The starting design was a 66-residue minibinder whose two helices and terminal loops lay against a 2'-5' RNA ligase family protein from the FCB group.

Target sequence: MELMAVCYPELDKHDFDWMQSIRKKHDPQYSIVAPHFSIVFPVTGIDQRDFIDHCRNICGELQSFPFVIRNAVYHKAIRSNSWFVFLVPVEGNRRIIKMHDLLYSGIIENELAHDIPYIPHITIAQSKDSHKCRNLIDELNSCKIDIHGKINEADIILLDSESVRTLEKIPLKEKTGGQEKCSRY

Starting binder: DGETLAEIKKEARKDMKKEKRKFERKVARLFRKNGLDGNDPEFQAKAAKEYRRLYRRIFQAYLYGF

Backbone model:
């Protein structure tokens, strides 16, 4: 079983239902996890309490932030014979990358695969047939994608063989009345 | 026609075993070529660190799309 940190974005109902309608047809992970950004990829060999405390100490000091998605792109899997369709933010992506980088410190620092570039994304499709992914992208990008969401918590999850269990929900700091009292990250 | 989480993890573990064998053969060949002692604790510790780095890289590559 592996530990992972994810962000389930706050989305309006229309955008969530739109993502779920695509994922129901095209994403094998539809039934085990909601639309999310992966922040710390699955790790083993780290004590569960220590992992949670590390993530709480970092994420508890971060301010929540908005993001905007306007693109779907396809991605060839790095080592497998699969293709993905990713939703990639055009705004807020730097804040997501900063969260990722801050979390890959201390007890997690050595878990980062430095030769795999981190590009924040929500996975909405997977196929062994690249034409299915290309056709889906052509369809999706022919419509105006304009998804406005918010990152307001980080979730610590435990991956089993066919299940996902949330161990901890870590709220980010909220902005109050346009005045900011927390870190700029 | 996509892969489940269990299928992805199974493929990742199979690939890691294959890469571990390749890594071990390369290290053994280098030790023999250079007359190095394969039982030297310092070399064993360095090899273990390199294997753990390879393991993390492969595993993360398989789960990048999760």
């Amino acid at each position: 079983m592996e530990l992972m940190a994810v962000c389930y974005p706050e989305l309006d109902k229309h955008d969530f239902d739109w993502m779920q309608s695509i994922r129901k047809k095209h994403d094998p992970q539809y039934s085990i996890v909601a639309p999310h950004f992966s922040i710390v990829f699955p790790v083993t060999g780290i004590d569960q309490r220590d992992f949670i405390d590390h993530c709480r100490n970092i994420c508890g000091e971060l301010q929540s932030f908005p993001f905007v998605i306007r693109n779907a792109v396809y991605h060839k899997a790095i080592r497998s014979n699969s293709w993905f369709v990713f939703l990639v933010p055009v705004e807020g992506n730097r804040r997501i990358i900063k969260m990722h980088d801050l979390l890959y410190s201390g007890i997690i620092e050595n878990e980062l695969a430095h030769d795999i570039p981190y590009i924040p994304h929500i996975t909405i499709a997977q196929s062994k047939d690249s034409h299915k992914c290309r056709n889906l992208i052509d369809e999706l990008n022919s419509c105006k994608i304009d998804i406005h969401g918010k990152i307001n918590e980080a979730d610590i999850i435990l991956l089993d063989s066919e299940s996902v269990r949330t161990l901890e929900k870590i709220p980010l700091k909220e902005k109050t009345g346009g005045q900011e009292k927390c870190s700029r990250y | 026609d996509g892969e489940t989480l269990a299928e992805i993890k199974k493929e990742a573990r199979k690939d890691m075993k294959k890469e571990k064998r390749k890594f071990e053969r390369k290290v053994a060949r280098l030790f023999r070529k250079n007359g190095l002692d394969g039982n030297d604790p310092e070399f064993q510790a360095k090899a273990a660190k390199e294997y753990r780095r390879l393991y993390r890289r492969i595993f993360q590559a398989y789960l990048y799309g999760f």

Its N-terminal loop met target S127 and K132, its second helix crossed target F41 and P42, and its tail set Y64 and F66 among aromatic and aliphatic side chains. Residues are the binder's unless marked as the target's, and the parent is the best design at each point. All structures were computed, and outcomes were judged from their interfaces rather than measured.

## Trial 1

R to Q at position 56, R to K at 57 and I to V at 58: predicted binding held steady, and the parent stayed. On the second helix, Q56 traded a salt bridge with target E111 for a hydrogen bond, while K57 preserved the bridge to target D115. The shorter V58 only grazed target R79.

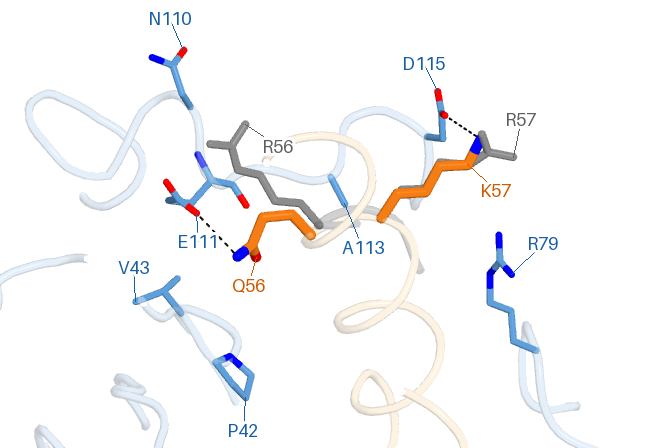
R to Q at 56 and R to K at 57 near target E111 and D115, with old side chains gray, new ones orange and target residues blue. Here and below, any dashes link polar atoms that lie close in one sampled model; the discussion ignores those that don't recur across predictions.

## Trial 2

With I to V at position 8, R to P at 56 and L to S at 63, one would expect far weaker binding than the parent's. No reliable pose emerged. Proline may have disrupted the second helix, and serine may have poorly replaced leucine against target P42.

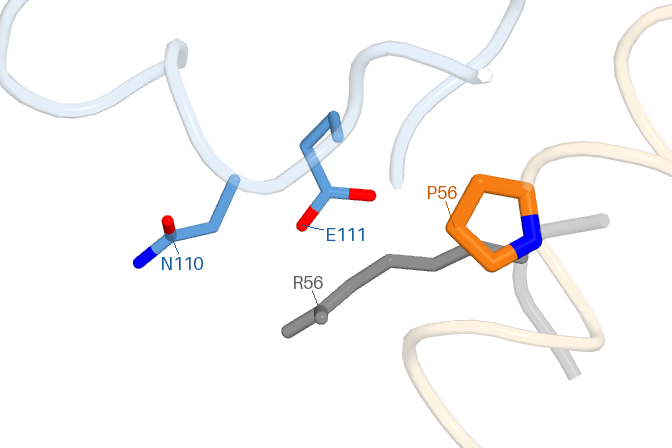
R to P at 56 beside target N110 and E111.

## Trial 3

According to the prediction, D to P at position 1, F to V at 59 and A to L at 61 made the binder far worse at holding the target. It could not be placed confidently. Losing D1's charge beside target K132, or crowding target I78 and R79 with L61, might explain why.

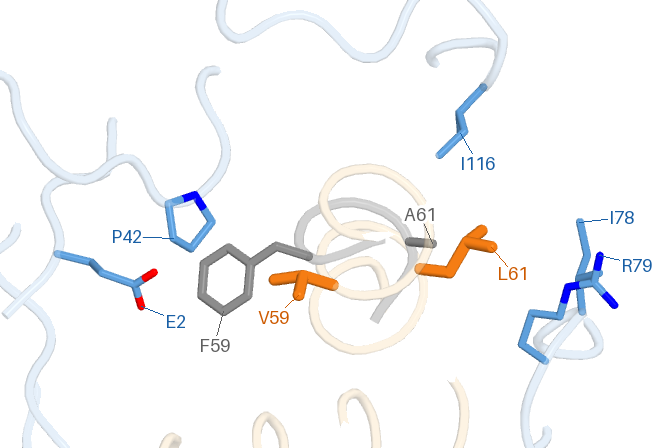
A to L at 61 and F to V at 59 near target P42, I78 and R79.

## Trial 4

For E to M at position 3, Y to H at 55 and R to K at 57, the computed call was binding up. M3 lost a hydrogen bond to target S82, but its backbone gained one to target Q126, perhaps seating the loop better. H55 made no lasting contact, and K57 still paired with target D115. All three swaps were carried forward, their individual shares unresolved.

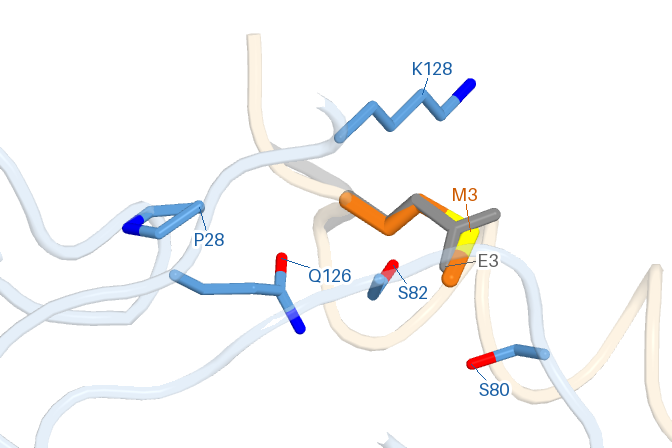
E to M at 3 near target S82, Q126 and K128.

## Trial 5

L to M at position 5, R to Y at 56 and L to F at 63: modelled binding stayed level, and the parent remained. M5 extended to target E162, S163 and V164, Y56 hydrogen-bonded to target Y104, and F63 reached target L159. Losses elsewhere, including E19's salt bridge with target R79, may have offset these gains.

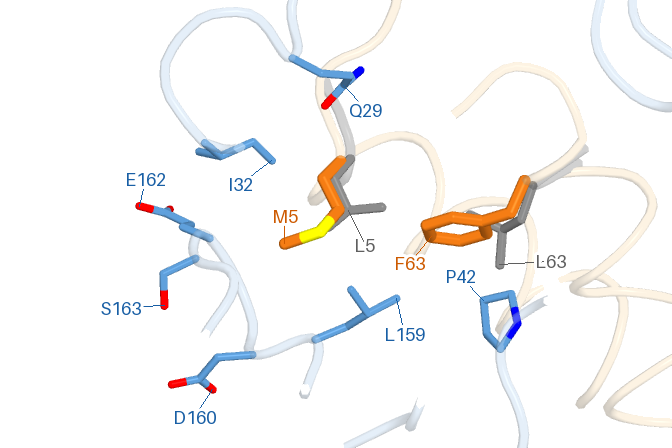
L to M at 5 and L to F at 63 near target I32, P42 and L159.

## Trial 6

One would expect K to Y at position 9, R to Q at 56 and Q to K at 60 to tighten binding over the parent. On the first helix, Y9 replaced a salt bridge to target E2 with a hydrogen bond and lay against target L159, D160 and S161. Q56, unlike in trial 1, hydrogen-bonded to target Y104 and the backbone of target F41 and P42. K60 bonded to the backbone of target A113 and I116. Better polar pairing plausibly helped, and the three swaps entered the parent together.

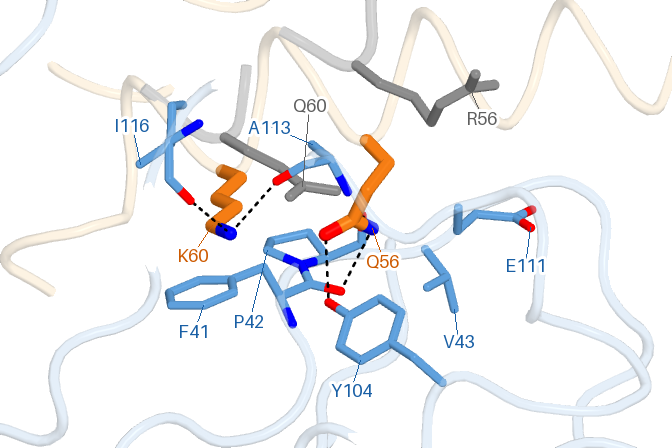
Q to K at 60 and R to Q at 56 among target F41, Y104, A113 and I116.

## Trial 7

In the prediction, D to Y at position 1, I to V at 8 and L to D at 63 greatly weakened the binder's hold. No trustworthy complex formed. Tyrosine could not reproduce the salt bridge to target K132, and aspartate probably suited the nonpolar ring of target P42 poorly.

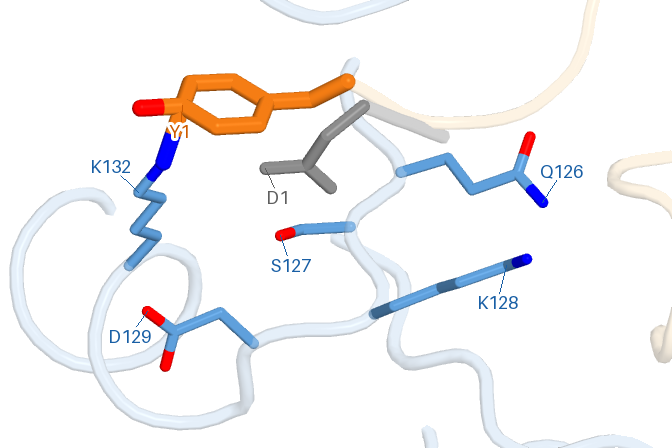
D to Y at 1 near target S127, K128 and K132.

## Trial 8

The call for Y to L at position 9, A to E at 45 and A to G at 61 was flat predicted binding, so the parent stood. L9 lost tyrosine's hydrogen bonds, G61 merely brushed target I78 and R79, and position 45 remained off the interface. A new salt bridge between R13 and target E2 may have compensated.

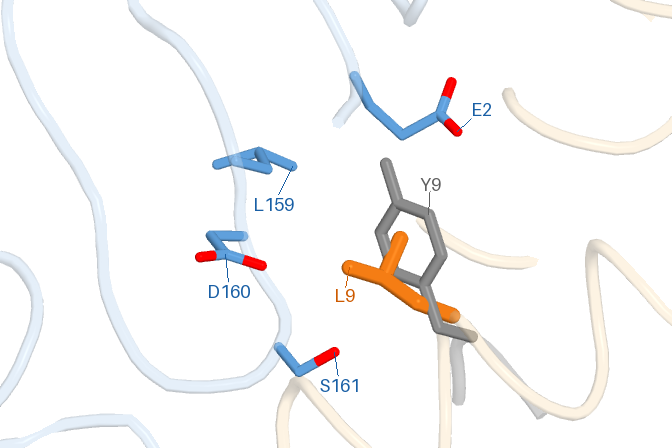
Y to L at 9 near target E2, L159, D160 and S161.

## Trial 9

D to R at position 1, G to L at 2 and T to Q at 4: predicted binding deteriorated sharply. R1 lost aspartate's contacts with target S127, K128 and K132, plausibly through charge repulsion. L2 gained packing against target P28 and Q4 stayed peripheral, while L5's backbone bond to target Q29 disappeared.

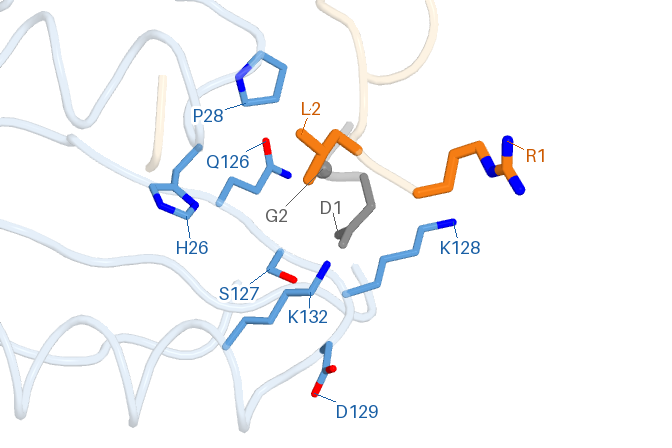
D to R at 1 and G to L at 2 near target P28, K128 and K132.

## Trial 10

After D to N at position 15, K to V at 60 and L to Q at 63, one would expect much weaker binding. Neutral N15 lost the salt bridge to target R79. V60 kept its packing but could not hydrogen-bond to the target's backbone, and Q63 set a polar amide against target P42. Any of these could have contributed.

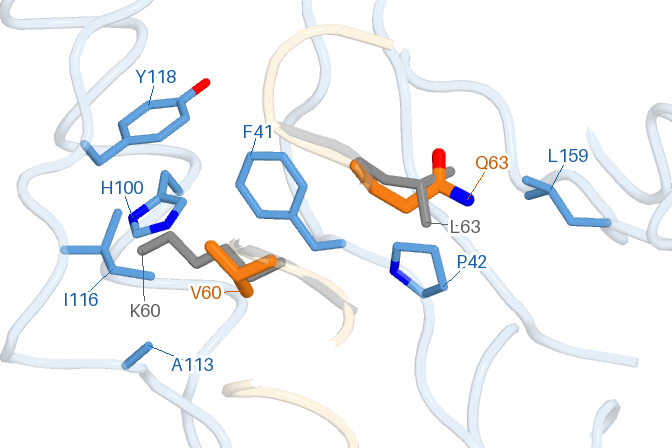
K to V at 60 and L to Q at 63 near target F41, P42 and I116.

## Trial 11

According to the prediction, R to K at position 52, F to V at 59 and K to I at 60 left the hold about unchanged, and the parent was kept. K52 retained only the salt bridge to target E111, and V59 still met target P42. I60 touched the same target residues as V60 had, suggesting that lysine's hydrogen bonds were dispensable.

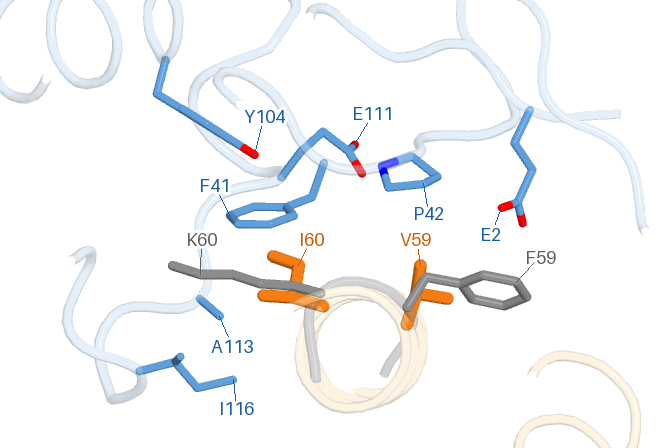
K to I at 60 and F to V at 59 near target F41, P42 and I116.

## Trial 12

For G to T at position 2, T to V at 4 and K to H at 49, the computed call was binding far down. H49 gained contact with target N110. Positions 2 and 4 had scarcely touched the target, yet D1's packing against target S127 and L5's bond to target Q29 vanished, suggesting a reshaped loop.

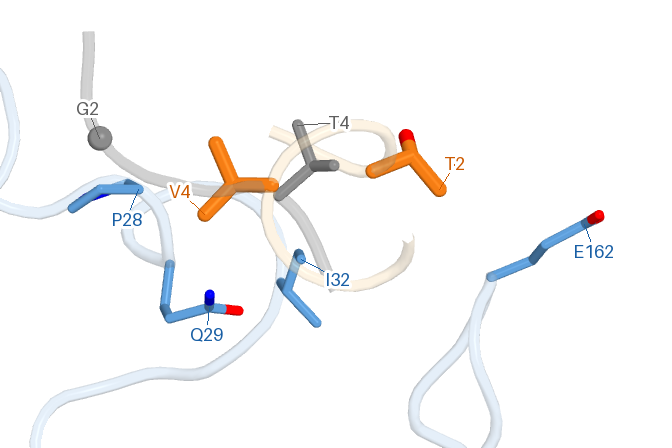
G to T at 2 and T to V at 4 near target P28 and Q29, with the old binder laid onto the new pose.

## Trial 13

G to E at position 2, K to R at 60 and Y to Q at 62: modelled binding fell steeply. The binder shifted, leaving R60 without stable contacts, Q62 away from target R79, and D1 detached from target S127. That movement obscured which swap was responsible.

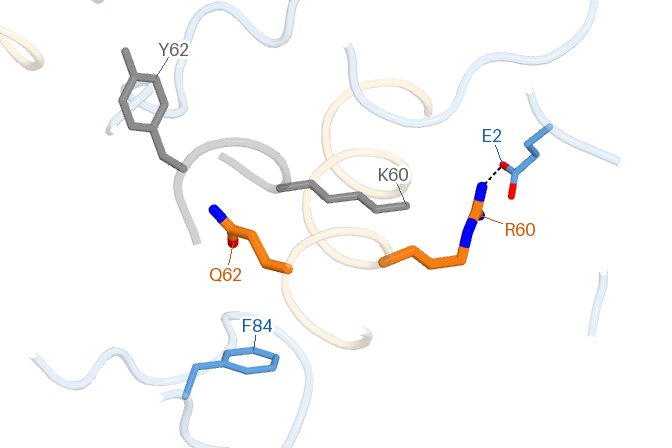
K to R at 60 and Y to Q at 62 with target E2 and F84, the old binder laid onto the new pose.

## Trial 14

One would expect K to S at position 49, R to F at 52 and F to L at 66 to loosen binding greatly. The pose became uncertain. Phenylalanine could not replace R52's salt bridge to target E111, and leucine may have underfilled the site lined by target M4, H36 and L159.

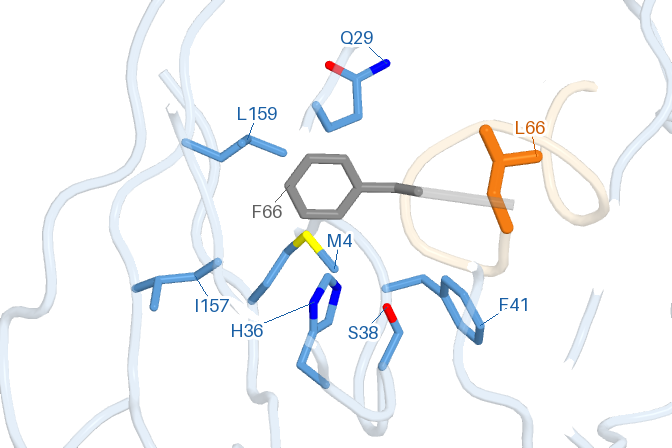
F to L at 66 near target M4, H36 and L159, with the variant laid onto the parent's pose.

## Trial 15

By the prediction, D to L at position 15, Y to L at 62 and Y to D at 64 left a far poorer grip. No dependable placement was found. Replacing Y64's ring with a charge among target F41, F86 and I116 was probably costly, as was removing the acidic partner of target R79.

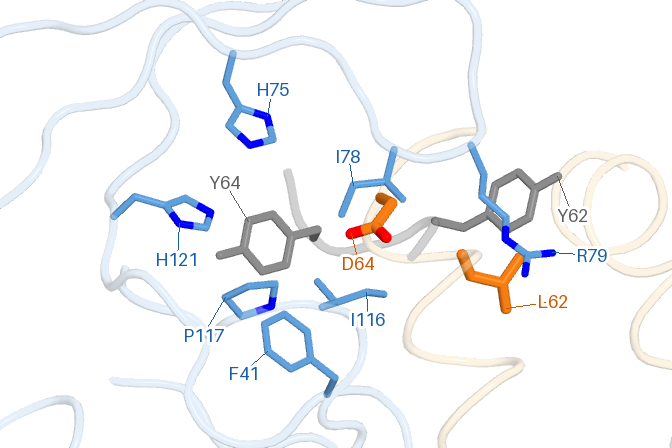
Y to D at 64 and Y to L at 62 near target F41, R79 and H121, with the variant laid onto the parent's pose.

## Trial 16

The call for D to E at position 15, Y to W at 62 and L to I at 63 was flat predicted binding, leaving the parent in place. Each swap conserved its chemistry: E15 still bridged to target R79, W62 rested on target R79 and S80, and I63 covered target P42 while reaching target M4.

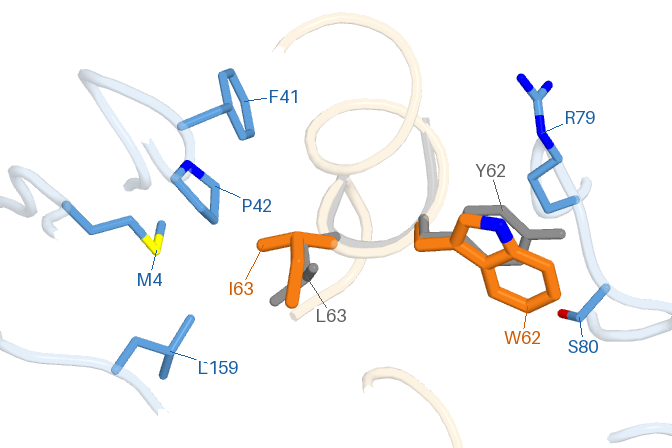
L to I at 63 and Y to W at 62 near target M4, P42, R79 and S80.

## The final design

The best design came from trial 6. Predicted to bind better than the start, with a confidently modelled interface, it carried M3, Y9, H55, Q56, K57 and K60.

Final binder: DGMTLAEIYKEARKDMKKEKRKFERKVARLFRKNGLDGNDPEFQAKAAKEYRRLHQKIFKAYLYGF

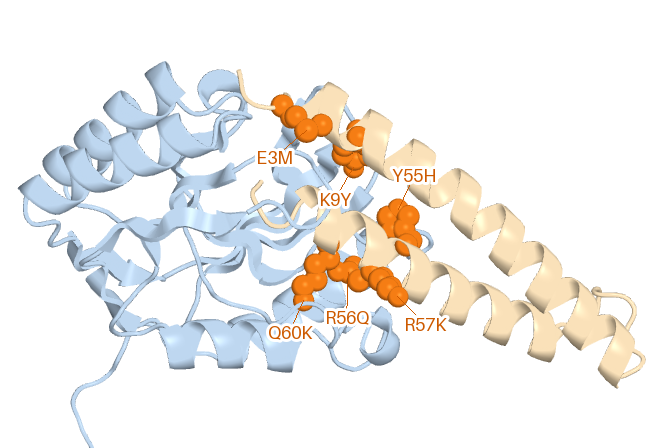
The whole final complex, with the target pale blue, the binder pale orange and side chains changed from the start as orange spheres.

Because swaps came in groups, each position's preference remained an inference. The predictions favored aspartate at 1 beside target K132, flexible glycine at 2, an acid at 15 for target R79, and a positive charge at 52 for target E111. Near the C-terminus they favored an aromatic ring at 62, a hydrophobic side chain at 63 over target P42, and the extensively packed Y64 and F66. M3, Y9, Q56 and K60 accompanied the gains, though positions 9, 56, 59 and 60 tolerated alternatives.

The predictions argued against replacing the first two residues, putting proline in the second helix, neutralizing position 15, making position 63 polar, or removing the tail's aromatic rings.